Side-chain substitutions in a minibinder against a phospholipase/carboxylesterase/thioesterase

The target was a phospholipase/carboxylesterase/thioesterase domain-containing protein from Alphaproteobacteria, with the sequence: MTTDSPRTLLGPDFGPPSGDDPQWLVVFLHGFGSDGQDLISLGPIMGEALPHARFIAPNGPEACDMAPADFTGRQWFNLADRSSENMEAGVRRAAIDLDAYLDGELARLKLDDSRLILVGFSQGAMTALHVGLRRENACAGILSMSGALIAPETLPGEIKSRPPVCIIHGREDDVVPVVSADTAQQLLTRSGVSVDCHLLEELGHGIDDAALILAVSFLGRITAHSA

The starting design was a 92-residue minibinder: SRARRELVKEMQKYKEVLQLSDEDIKALGDSLEEKNPVKKARTRLSVKNKLQKRAKKLKKEGELAKLKIVATNIVRAFPHNSFAWYYLQEAN

Computed backbone of the complex, before any changes:
């Protein structure tokens, strides 16, 4: 039970390419210091494979705490204190905002969680994993790029649904170490979650062509069974 | 367009440090006016990936002056990219 009211999230959107009412909602969650315009740029590429998906990319609820005054980057939660305690509190605060946003968008589109896909990068992937696995009804899938489980010890007692998860991570990542992907895969698998884990030899902290191909393949697989 | 000409001019000035071809720089400039969203996205992603790879290499080599040039140009072309600002901070 929380005492905080949700903050309103807004951001760019794309699609569906078909022009019809969407059958899928893909939510992009950007990294620290970025905003929704970064990941929404992948919408046209992913939309070729998902012509009935609407893509939305909310901006994180806070201005970036490490930026000059004229910097427009956003964050899901504060990284000034990177302790486990601060990061857990931060993602739990962001979860209030993201859950309200997801519920509102699904209702507006007349969709339920089985049509929701979360796609996160870095801090956005950490947020996607935290929120998606604690939703009462499983979403269609979670794609984590360069992410990690925050407060992983809490997941076994708090997990409420087990959507398929795809983890994509660069072995050369010098921001979020690749061991975070291994840890996430192991814990998710022990928790009964189906996990595809892809560790890319020549990728650092980012999304390259190989990562994008794997991302699109995952999205295609999780949407094919509901056609 | 003024924004297109200014972007192309600045990147041509630093072409050798950025390790972009004339074709890359032209494509990035053209993308500012591209109306096909898939083509625009693929072109911009291709150039962004080359610049990020270049920045990562320069950071690894400790080439901070060159890293600042690359990061500044990433911020100019892709102001919403979270690692453009990260590399700029690393170069300073």

The site on the target combined nonpolar side chains, including Phe14, Leu42, Pro44, Ile45, Ile207 and Leu212, with acidic ones, including Asp35, Asp38, Glu48, Glu172, Asp174 and Asp209. The binder met this surface with its third helix, its fifth helix and the loop leading into the fifth. All structures and binding outcomes described here were predicted by computation, and none was measured. Each step made one substitution in the parent, meaning the best design up to that point, and was judged against it.

The first step was Arg4Lys, in the binder's first helix, where the arginine had no lasting contact with the target. When this substitution was made, predicted binding stayed about where it was. The lysine found no partner either, and exchanging one positive side chain for another away from the interface presumably changed little. The starting design remained the parent.

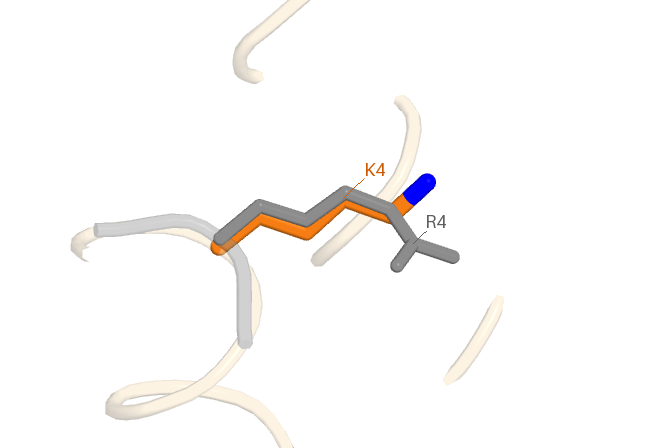
Arg4Lys is shown with the old side chain in gray and the new one in orange; target residues, blue in the close-ups, are too distant to be drawn here. Each close-up shows one of several predicted models, with close polar atoms joined by dashes; the text goes by what most predictions agree on, which may be fewer bonds.

Pro37Ala replaced a third-helix proline that rested against the target's Phe14 and Pro44. In terms of predicted binding, the variant was severely impaired, and it was dropped. Alanine still touched Pro44 but no longer reached Phe14. The proline ring probably supplied a compact nonpolar surface spanning both target rings, which a lone methyl group could not do.

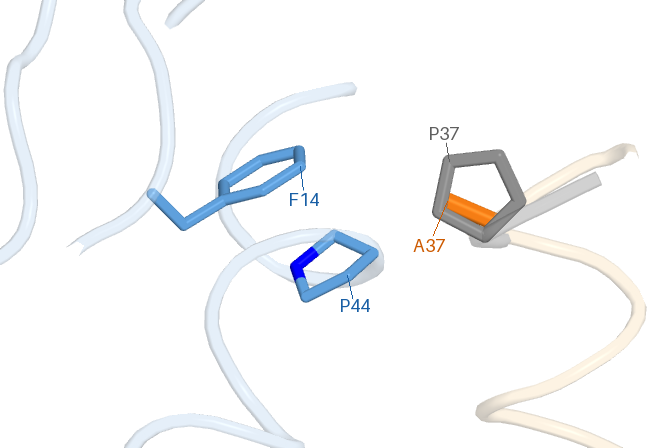
Pro37Ala is shown beside the target's Phe14 and Pro44.

Phe83Asn removed a fifth-helix aromatic ring that lay against the target's Phe121 and His205. With this substitution, the complex was expected to be about as stable as before. The asparagine formed a hydrogen bond to the backbone of His205, and this polar contact may have made up for the lost packing. The parent kept Phe83.

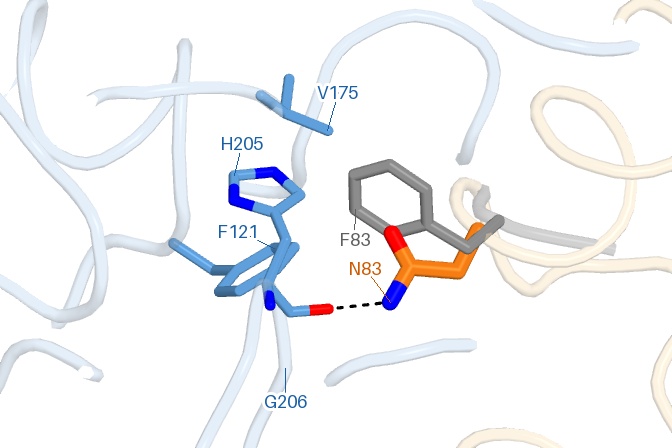
Phe83Asn is shown with the target's Phe121, Val175, His205 and Gly206.

Val38Tyr enlarged a third-helix residue that sat against the target's Pro44 and Glu48. Predicted affinity was compromised, so the valine stayed. The tyrosine preserved both contacts and also reached the target's Phe14, which left the decline unexplained by the contacts. Touching more of the target did not in itself mean a better fit.

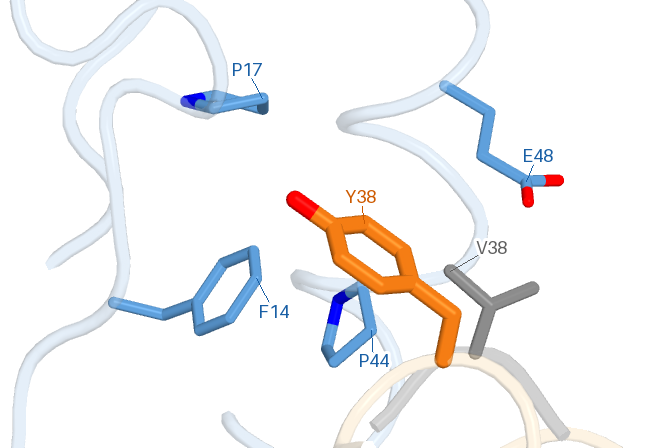
Val38Tyr is shown with the target's Phe14, Pro17, Pro44 and Glu48.

Leu45Phe changed a third-helix leucine that only grazed the target's Leu42, Ile45, Ile207, Asp209 and Leu212. The substitution probably improved binding, according to the prediction, and the variant became the new parent. The phenylalanine settled against the target's Leu42, Ile207, Asp208, Asp209 and Leu212. Its larger, flat side chain appeared to fill a partly hydrophobic space that leucine had occupied loosely, turning glancing contacts into close packing.

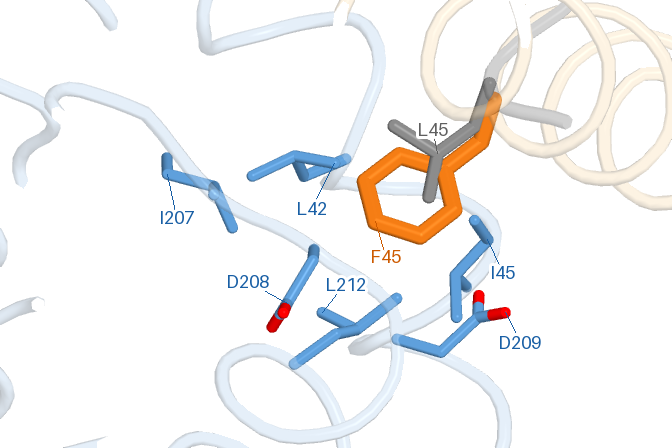
Leu45Phe is shown among the target's Leu42, Ile45, Ile207, Asp208, Asp209 and Leu212.

Ala41Met lengthened a side chain one helical turn from the binder's Phe45, where alanine lay against the target's Pro44 and Ile45. On this prediction, the substitution made binding far weaker, and it was discarded. The variant could not be placed reliably on the target, so no new contacts could be assigned. A likely reason was that the helix passed too close to the target here to leave room for methionine.

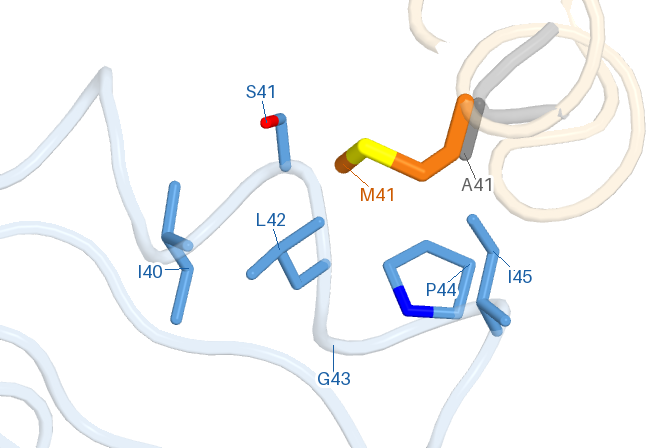
Ala41Met is shown laid onto the parent's pose, with target residues Ile40 through Ile45.

Lys48Asn replaced a third-helix lysine that formed a salt bridge with the target's Asp38. When the change was made, computed binding went down, and the lysine was retained. The asparagine held no steady contact with the target. Being shorter and uncharged, it probably lacked both the reach and the attraction needed to engage the carboxylate.

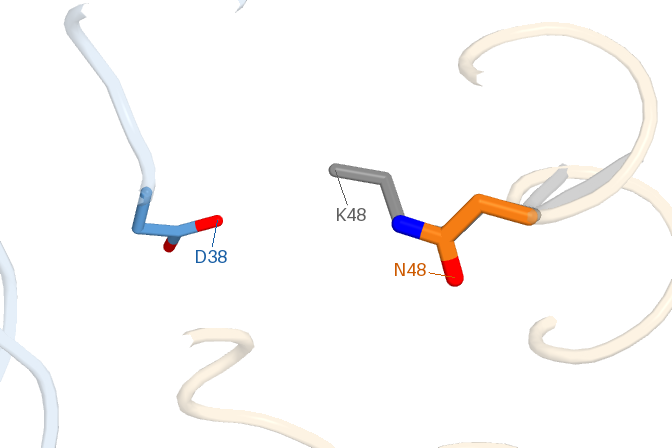
Lys48Asn is shown with the target's Asp38.

Tyr86Asn altered a fifth-helix tyrosine that leaned on the target's Val175. As for predicted binding, the variant was essentially unchanged, and it was not carried forward. The new side chain made no persistent contact, while elsewhere the binder's Asn81 gained a hydrogen bond to the target's Asp38. Either the tyrosine's packing was worth little or the new bond offset its loss.

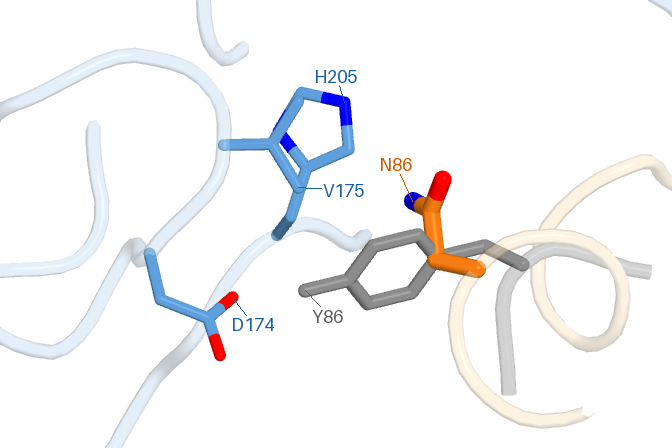
Tyr86Asn is shown with the target's Asp174, Val175 and His205.

Lys48Arg exchanged the lysine paired with the target's Asp38 for another basic residue. With arginine in place, the modelled complex was about as stable as the parent's. The salt bridge survived, and the arginine added a hydrogen bond to the backbone of the target's Ile207, to no evident benefit. Set beside the asparagine variant, this suggested that the important feature was a positive charge on a long side chain. The parent kept its lysine.

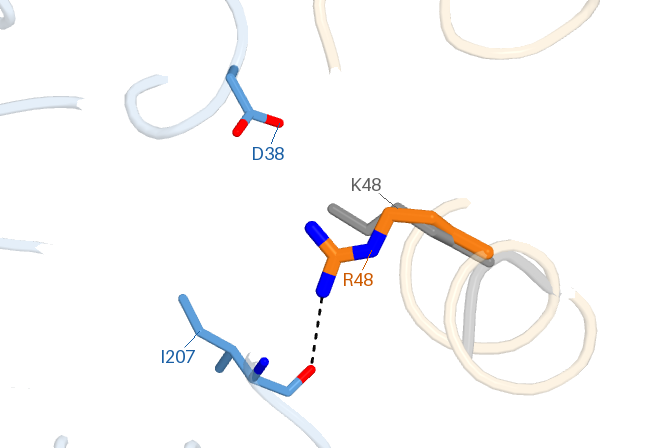
Lys48Arg is shown with the target's Asp38 and Ile207.

Lys56Asn lay farther along the third helix, where the lysine made a salt bridge with the target's Glu172, a hydrogen bond to the backbone of its Glu202 and a packing contact with its Gly204. Predicted affinity was practically unaltered, and the parent stood. The asparagine merely brushed Gly204, but the binder's Lys60, one turn away, took up a salt bridge with Glu172. This neighbor probably covered for the missing charge.

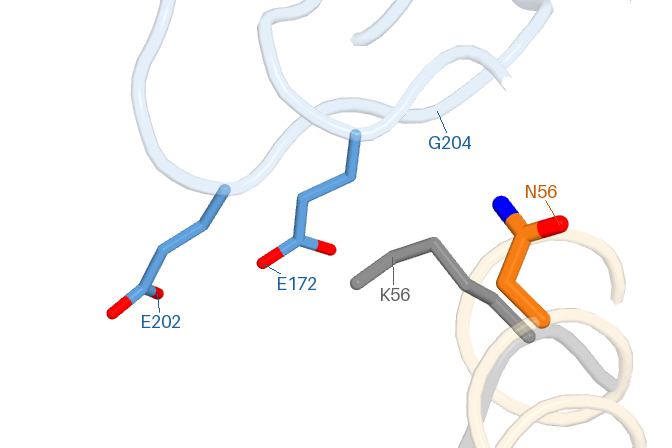
Lys56Asn is shown with the target's Glu172, Glu202 and Gly204.

Ser82Gly removed the side chain from a serine at the start of the fifth helix, which rested on the target's Ser34. The prediction indicated that this improved binding, and the variant, which also carried Phe45, became the parent. The glycine made a backbone hydrogen bond to Ser34, while the binder's His80 lost its own backbone bond to that residue. Between them, the binder's Asn81 gained both packing and a hydrogen bond with the target's Asp38. Glycine's small size and backbone freedom may have let this segment seat more favorably. The Asn81 hydrogen bond was unlikely to be the whole explanation, since it had also appeared with Tyr86Asn without a net gain.

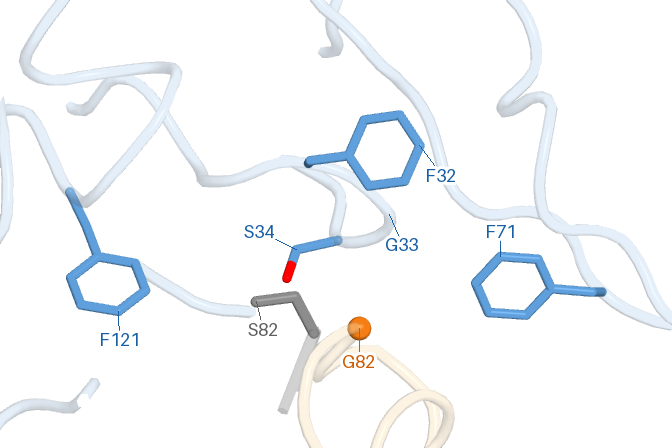
Ser82Gly is shown with the target's Phe32, Gly33, Ser34, Phe71 and Phe121.

Lys48Asn was then made in this new parent, where the lysine still paired with the target's Asp38. In predicted binding, the variant was greatly impaired, and it was set aside. The asparagine again found no steady partner. In addition, the binder's Asn81 lost its hydrogen bond to Asp38 and its Pro37 lost contact with the target's Phe14, although its His80 regained the backbone bond to the target's Ser34. These scattered changes suggested that the salt bridge helped to position the wider interface, which could account for the heavier penalty in this parent.

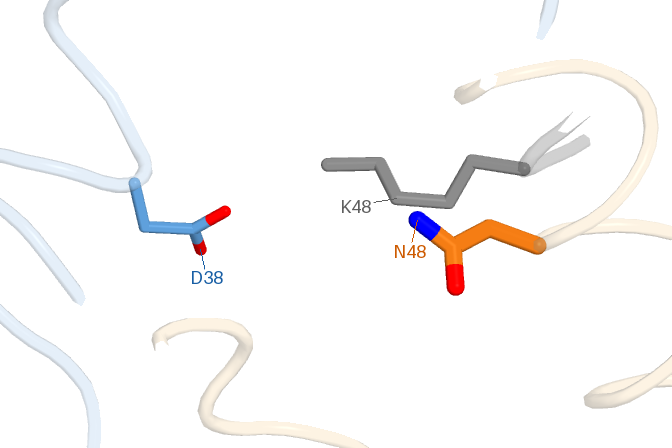
Lys48Asn is shown beside the target's Asp38.

Ala41Leu put a branched hydrophobic residue in place of the alanine that touched the target's Pro44 and Ile45. With this substitution, predicted binding fell steeply, and the alanine was kept. As with methionine, no trustworthy arrangement of the complex emerged. That two differently shaped nonpolar side chains fared alike pointed to their bulk as the cause, even though their chemistry suited the target surface.

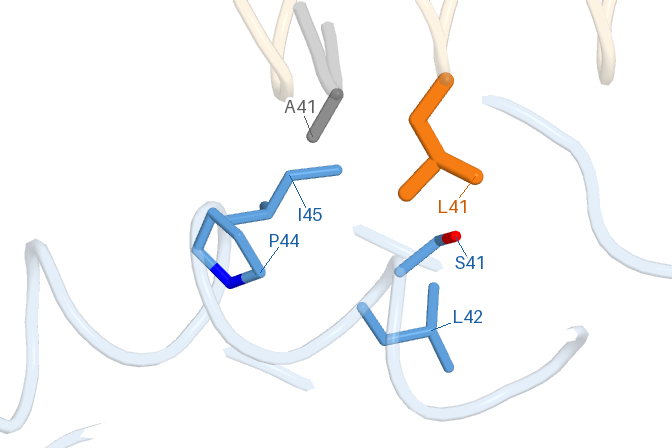
Ala41Leu is shown with the target's Ser41, Leu42, Pro44 and Ile45.

Tyr86Gln replaced the tyrosine lying against the target's Val175 with a flexible amide. The variant's computed binding was much the same as the parent's, and it was not adopted. The glutamine lost the Val175 contact and only skimmed the target's Phe32. Since both asparagine and glutamine were tolerated, the aromatic ring at this position probably contributed little.

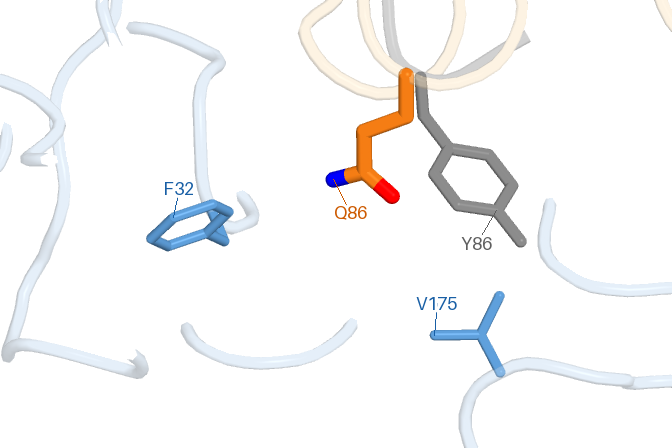
Tyr86Gln is shown with the target's Phe32 and Val175.

Pro37Tyr introduced an aromatic side chain where the proline met the target's Phe14 and Pro44. With tyrosine there, the complex was predicted to be less stable, so the proline remained. The tyrosine touched the same target residues, and the contacts alone did not account for the loss. As both a smaller and a larger residue had ranked below proline, its particular shape or its constraint on the backbone may have mattered.

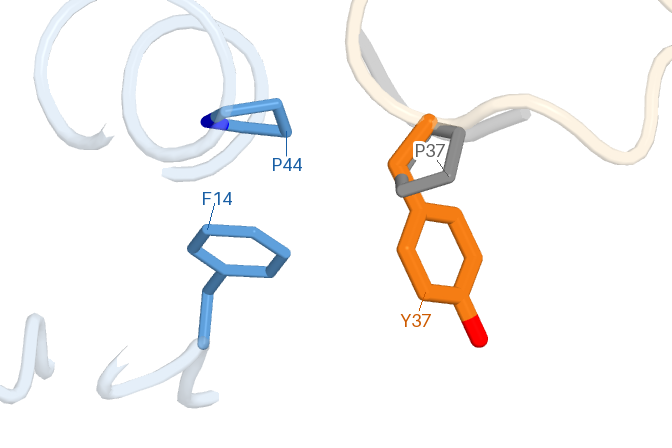
Pro37Tyr is shown with the target's Phe14 and Pro44.

The best design of the series carried Leu45Phe and Ser82Gly, had a confidently modelled interface, and was predicted to bind far better than the start. Its sequence was: SRARRELVKEMQKYKEVLQLSDEDIKALGDSLEEKNPVKKARTRFSVKNKLQKRAKKLKKEGELAKLKIVATNIVRAFPHNGFAWYYLQEAN

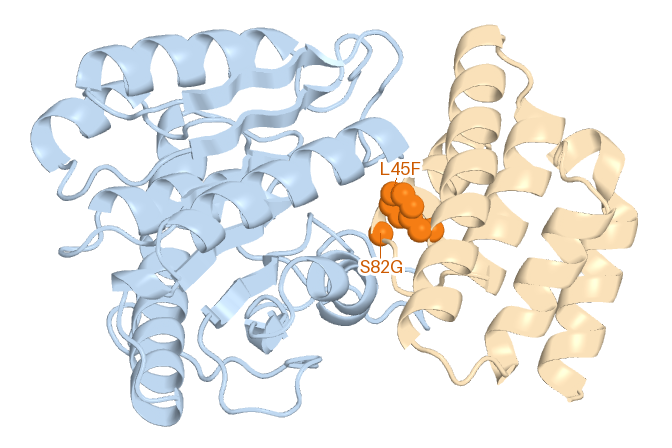
The whole final complex is shown with the target in pale blue, the binder in pale orange and the side chains that differ from the start as orange spheres.

Taken together, the predictions favored a binder whose third helix matched the target's nonpolar surface in side-chain size. That meant proline at binder position 37 against the target's Phe14 and Pro44, a compact valine at 38, a small alanine at 41 over the target's Pro44 and Ile45, and a larger phenylalanine at 45 among the target's Leu42, Ile207 and Leu212. They also favored a long, positive side chain at binder position 48, either lysine or arginine, to pair with the target's Asp38, and glycine at 82 beside the target's Ser34.

Binder positions 56, 83 and 86 accepted the polar replacements tried at each. The binder's Arg42, Asn49, Lys59, His80 and Asn81 engaged acidic target residues, and its Trp85 rested on the target's Pro68 and Phe71, but these were never varied and their importance remained untested. The changes to avoid, on these predictions, were added bulk at binder position 41, a short neutral residue at 48, replacement of the proline at 37 and tyrosine at 38.